The target is a lipocalin-like domain-containing protein from Dysgonomonas.

Target sequence: MKHLSCVLLVVLVISCSSDNENEPEYIDNSLLWGSWYRKDTSVDSTVYIFKTDLCTSEYWETWPTTSKVDSYSWTYKLTKDNIILNDKHERPYKLAGNKLSVFENKSTWIEYTKVE

Starting nanobody, numbered sequentially along the chain: QVQLQESGGGLVQAGGSLRLSCAASGTTVSRNINGWYRQAPGKEREFVATIRIGGSTYYADSVKGRFTISRDNAKNTVYLQMNSLKPEDTAVYYCAVVIMTGFRTRYWGQGTQVTVSS

Computed backbone of the complex, before any changes:
């Protein structure tokens, strides 16, 4: 099971993660905190919610009424150039003002706007 | 890895019918949100139809009553039945899937051409 968000495993992982010689230099992630929105198509949208160590992706539809249809959560860390999800999946990112761009599907930059 | 493969496009006269298929591998269509989109030359990709995990469907106004999205779980395939075709339906048709478990993303097929002659 690869759910590093488990509270007990997080404590144990802190002890283990100190051994990795190839570990990236992680940086403060507080500029990401909050919710980031994108209208994906005319009928759906995506919200990313970043907390101190957890990123949640939410999928929303506008029909029959606007509602959250599904969600998934990842642990995350931040480097200068990447968001690292579940200590494994790198996503290049750019932050500028109220815009977050993430390189998704190994092919495309997708832009999200901070929700106030 | 997730792959989506459309088929069933072609040339058809106005008033005719086509059935598009989207065969999926690397994911199970019954656990995903599936959709059809289309792109005419010089235009942006537009929404056509979607089907939820639970089977609820939604259609663009321009195709409602003429097109039906469906899913065959045993064949891991999503369909678009297109009836009463009009020249305005001419486009490349793309299937799409939204996967919420594991690595979250939207995947697209490579597209299939539908050409409706008058």

All structures and binding effects described here are computed, not measured.

## Trial 1: Position 104

Q: What does R to K at position 104, in the binder's CDR3 loop, do?

A: The design is predicted to bind far more tightly and becomes the running best. Lysine keeps arginine's contact with target T46, adding a salt bridge to D40 and a backbone hydrogen bond to Y48. The charge is unchanged, so the slimmer side chain may simply fit better.

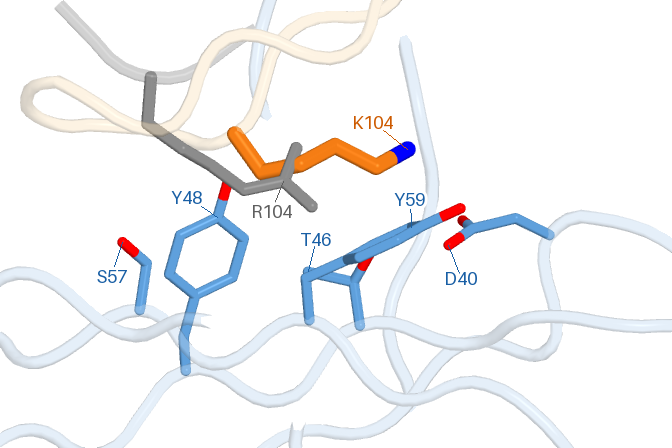
R to K at position 104, with the old side chain gray, the new one orange, and target residues including D40, T46 and Y48 blue. These views use one predicted model apiece and draw its polar contacts as dashes; the text counts only contacts that most of the models share.

## Trial 2: Position 104

Q: What if the charge is reversed, with K to E at position 104?

A: This variant is predicted to bind more weakly, so lysine stays. Glutamate pairs with target R91 but gives up D40, T46 and Y48. A negative charge probably sits poorly near the target's acidic D40.

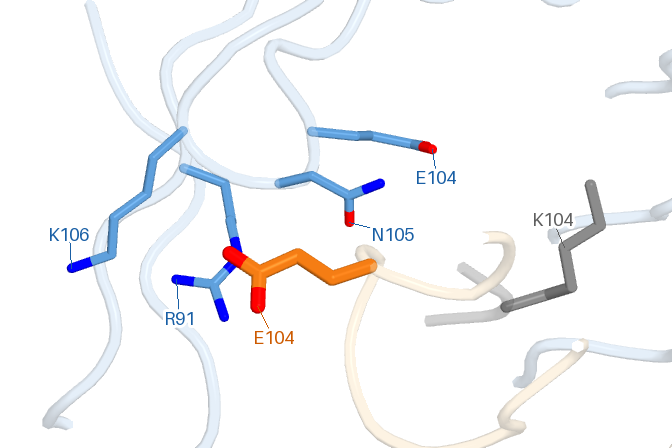
K to E at position 104, with the old binder overlaid on the new pose, beside target R91, E104 and N105.

## Trial 3: Positions 33 and 58

Q: How about I to Y at position 33 in CDR1, with Y to F at position 58 in CDR2?

A: Predicted binding is about the same, and neither substitution is kept. Binder Y33 adds hydrogen bonds to target D70 and the V69 backbone, while binder F58 keeps target P64 but loses W63. Gains and losses may cancel.

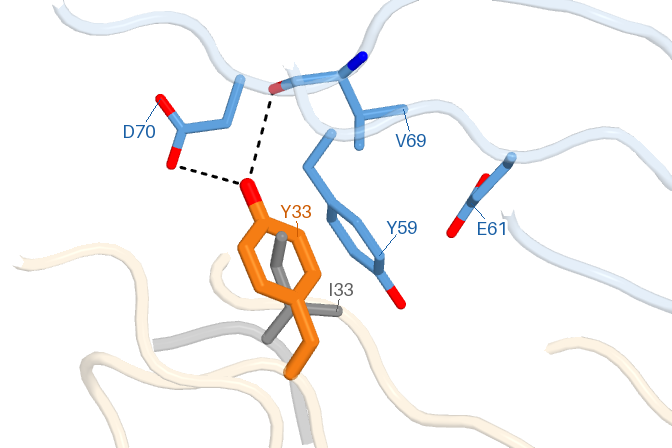
I to Y at position 33, with target Y59, V69 and D70.

## Trial 4: Position 106

Q: What follows from R to L at position 106, in CDR3?

A: The nanobody is predicted to bind far more weakly, and arginine stays. It forms a salt bridge with target D44 and a backbone hydrogen bond to N105. The variant cannot be placed reliably on the target, but leucine's inability to pair with an acid is a plausible cause.

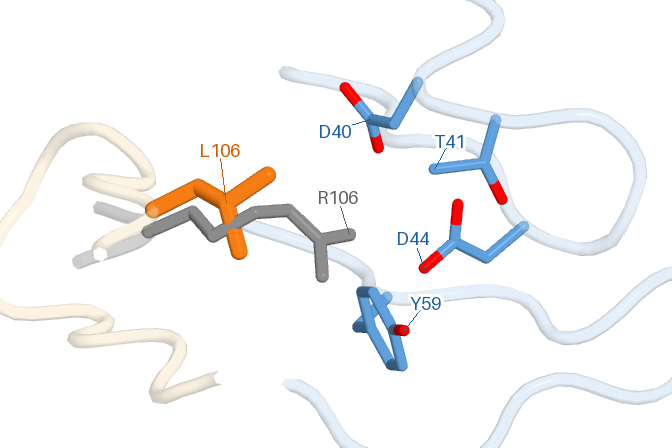
R to L at position 106, with target D40, T41 and D44.

## Trial 5: Position 101

Q: And T to E at position 101, in the same loop?

A: Predicted to bind more tightly, this becomes the running best. Threonine only grazes target Y72 and W74, and glutamate only grazes Y72, so the contacts do not explain the gain.

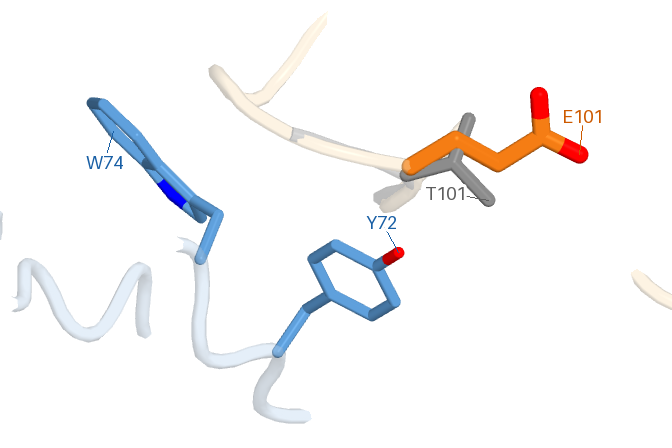
T to E at position 101, with target Y72 and W74.

## Trial 6: Position 98

Q: What happens with V to F at position 98, early in CDR3?

A: The variant is predicted to bind far more weakly and is dropped. Valine rests against target Y59, whereas phenylalanine yields no dependable model of the complex. The ring may be too large for the space.

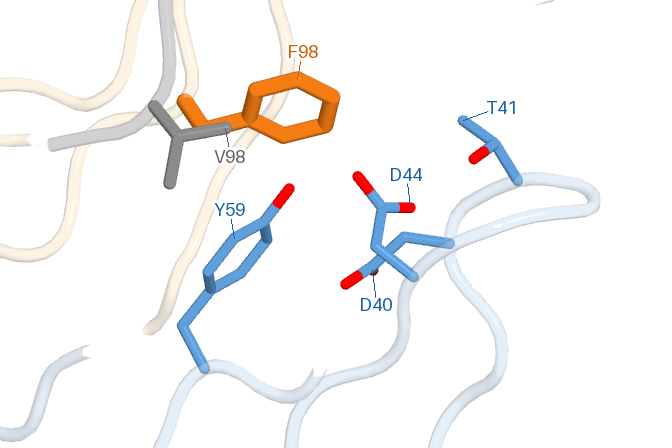
V to F at position 98, with target D44 and Y59.

## Trial 7: Positions 102 and 103

Q: In the middle of CDR3, what do G to D at position 102 and F to V at position 103 do?

A: This design is predicted to bind far more weakly, so neither is kept. Glycine's backbone hydrogen bonds to target S57 and W74 disappear. Phenylalanine fills a largely hydrophobic target pocket, where valine no longer reaches Y48, I83 or V102. Either loss could be responsible.

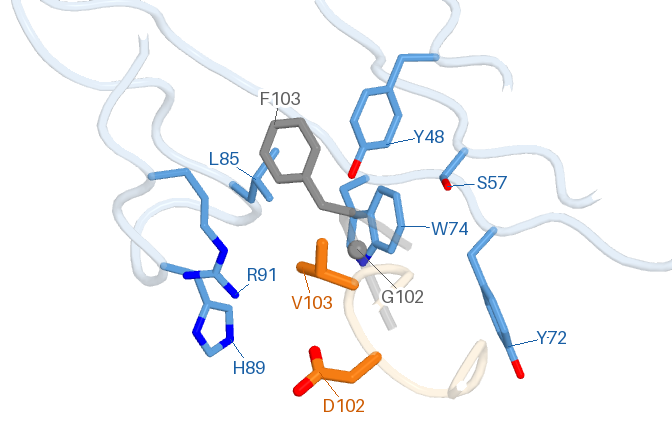
G to D at position 102 and F to V at position 103, with target Y48, S57, W74 and L85.

## Trial 8: Positions 100 and 103

Q: What about M to L at position 100, also in CDR3, with F to Y at position 103?

A: The result is predicted to bind far more weakly, and the running best stands. Leucine keeps methionine's contacts with target Y59 and D70 but loses S57, E58 and S71. Of the target pocket, tyrosine retains only W74. This trial cannot separate the two effects.

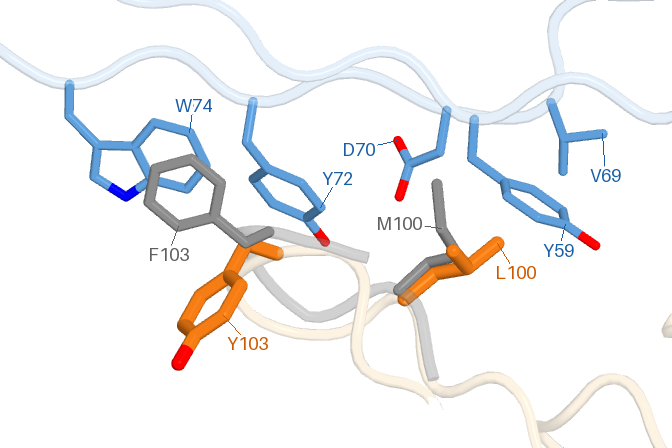
M to L at position 100 and F to Y at position 103, with the old binder overlaid on the new pose, beside target Y59, D70 and W74.

## Trial 9: Positions 102 and 105

Q: How does CDR3 respond to G to P at position 102 and T to R at position 105?

A: With both, the nanobody is predicted to bind far more weakly, and they are dropped. Proline touches target H89 but lacks glycine's hydrogen bonds. Threonine lies against target E104, whereas arginine brings a positive charge near target R91. Both lost bonds and repulsion may contribute.

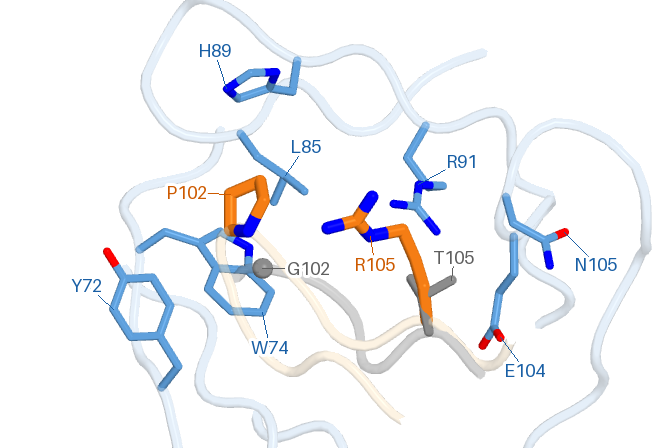
G to P at position 102 and T to R at position 105, with target H89, R91 and E104.

## Trial 10: Position 103

Q: What does F to Y at position 103 do alone?

A: The design is predicted to bind far more weakly, so phenylalanine stays. Tyrosine keeps target Y48, L85 and R91 and reaches E104, but loses W74, I83 and V102. The greasy pocket probably accommodates a hydroxyl poorly.

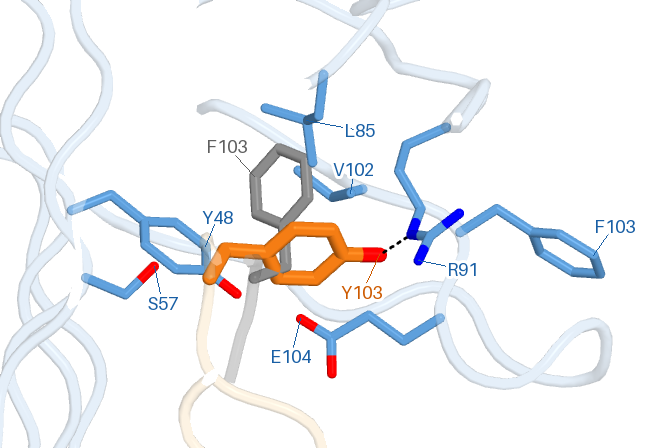
F to Y at position 103, with target Y48, L85, R91 and V102.

## Trial 11: Positions 33 and 104

Q: What comes of I to R at position 33 with K to Y at position 104?

A: This design is predicted to bind more tightly, and both substitutions enter the running best. Binder R33 keeps target Y59 and trades V69 for salt bridges with E61 and D70. Binder Y104 gives up the bridge to target D40, but adds packing against S57, E58 and D70 and a hydrogen bond to D70. Charge pairing and the ring's broad surface could each help, though neither is tested alone.

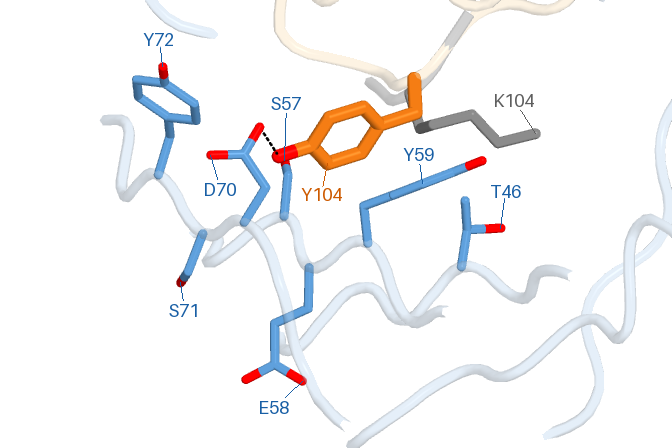
K to Y at position 104, with target T46, S57, E58, Y59 and D70.

## Trial 12: Positions 100 and 102

Q: And M to L at position 100 with G to P at position 102?

A: Predicted to bind far more weakly, the variant is set aside. Binder M100 now lies against target Y72 and W74, and leucine does likewise. Proline gains packing but loses the backbone hydrogen bond to target S57. That loss may matter, although leucine's share is unknown.

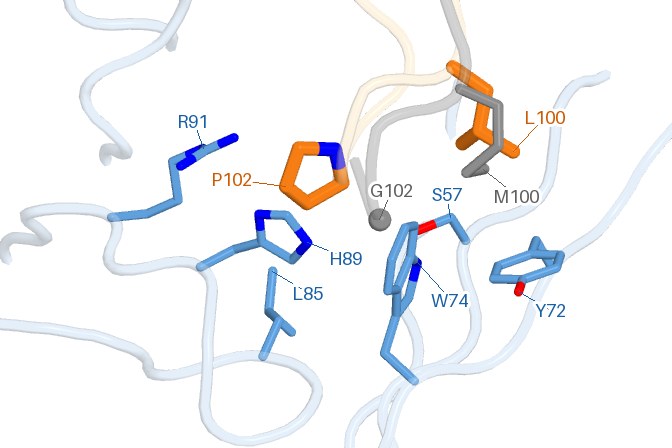
M to L at position 100 and G to P at position 102, with target S57, Y72 and W74.

## Trial 13: Position 107

Q: At the end of CDR3, what does Y to M at position 107 do?

A: The nanobody is predicted to bind far more weakly, so tyrosine stays. Its ring leans on target N105, while methionine finds no lasting contact. Binder R106 also loses its backbone hydrogen bond to target N105, suggesting that the ring steadies this stretch.

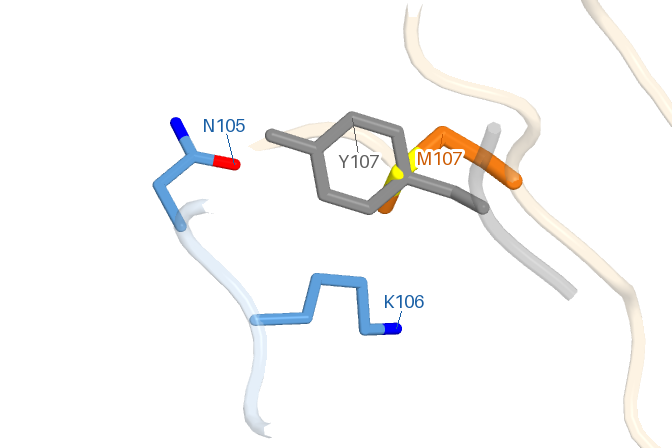
Y to M at position 107, with target N105 and K106.

## Trial 14: Positions 33 and 50

Q: How about R to L at position 33, with T to N at position 50 in CDR2?

A: This variant is predicted to bind more weakly and is not kept. Leucine still touches target Y59 but cannot form salt bridges with E61 and D70. Asparagine loses threonine's contact with target W63, which also slips from binder R52 and S56. Either change may account for the decline.

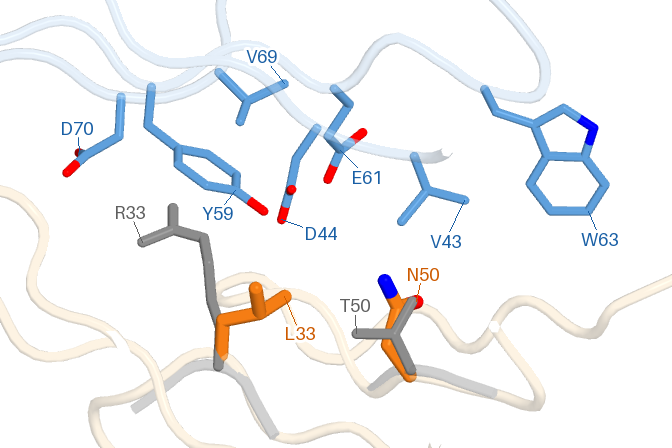
R to L at position 33 and T to N at position 50, with target Y59, E61, W63 and D70.

## Trial 15: Position 102

Q: What does G to P at position 102 do by itself?

A: The design is predicted to bind far more weakly, and glycine stays. Proline packs against target W74, L85 and H89 and keeps the hydrogen bond to W74, but loses the one to S57. With its rigid ring and no backbone NH, it probably cannot reproduce glycine's close fit.

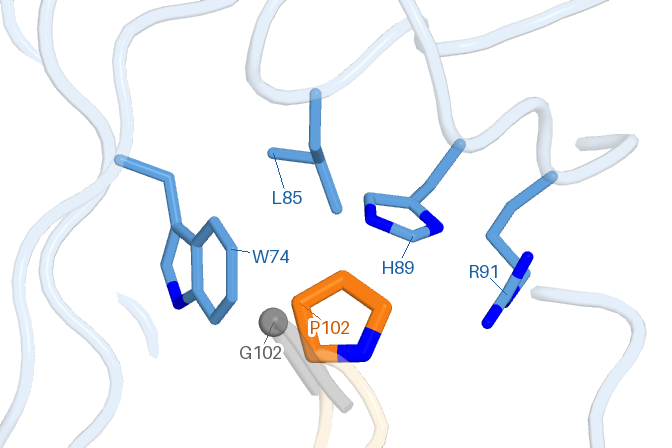
G to P at position 102, with target W74, L85 and H89.

## Trial 16: Position 103

Q: With binder R33 and Y104 in place, how does F to Y at position 103 fare?

A: Again the variant is predicted to bind far more weakly, and phenylalanine stays. Tyrosine touches target W74 and hydrogen-bonds to R91, but leaves Y48, I83, L85 and V102. The new bond apparently cannot repay the lost burial.

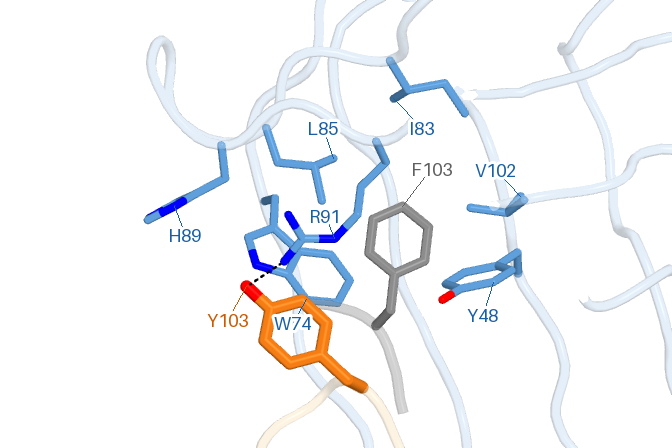
F to Y at position 103, with target Y48, W74, I83 and R91.

## Trial 17: Position 100

Q: What happens with M to F at position 100?

A: The design is predicted to bind about as tightly, so methionine is retained. Phenylalanine keeps target Y72 and W74 and adds S57, while binder G102 loses its hydrogen bond to target W74. There seems to be room for a ring, without a net benefit.

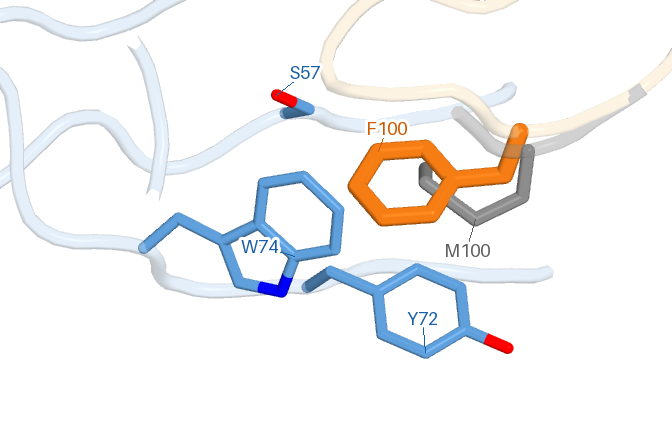
M to F at position 100, with target S57, Y72 and W74.

## What the predictions favor

The overall best design, from trial 11, is predicted to bind far more tightly than the start. It carries I to R at position 33, T to E at position 101 and R to Y at position 104.

Final sequence: QVQLQESGGGLVQAGGSLRLSCAASGTTVSRNRNGWYRQAPGKEREFVATIRIGGSTYYADSVKGRFTISRDNAKNTVYLQMNSLKPEDTAVYYCAVVIMEGFYTRYWGQGTQVTVSS

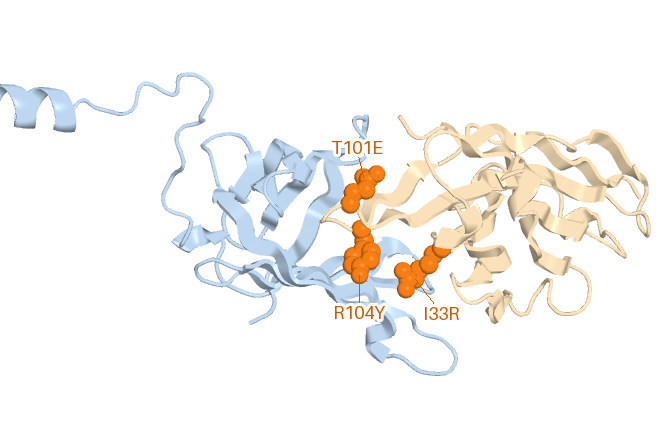
The final complex, with the target pale blue, the binder pale orange and the side chains changed from the start as orange spheres.

At the center of the interface, the predictions favor binder F103 in the target pocket formed by Y48, I83, L85, R91 and V102. Beside it they favor binder G102, whose backbone bonds to target S57 and W74. Position 104 does well with lysine or, alongside binder R33, tyrosine. Position 100 accepts methionine or phenylalanine.

Around this core, the models favor complementary charges: binder R33 with target E61 and D70, and binder R106 with target D44. Binder E101 pairs with target R91 in the final model, though not when first introduced. The predictions also favor keeping compact binder V98 against target Y59, aromatic binder Y107 against target N105, and CDR2 around target W63.

They disfavor tyrosine at binder position 103, proline at 102, glutamate at 104, a bulky ring at 98, leucine at 106 and methionine at 107.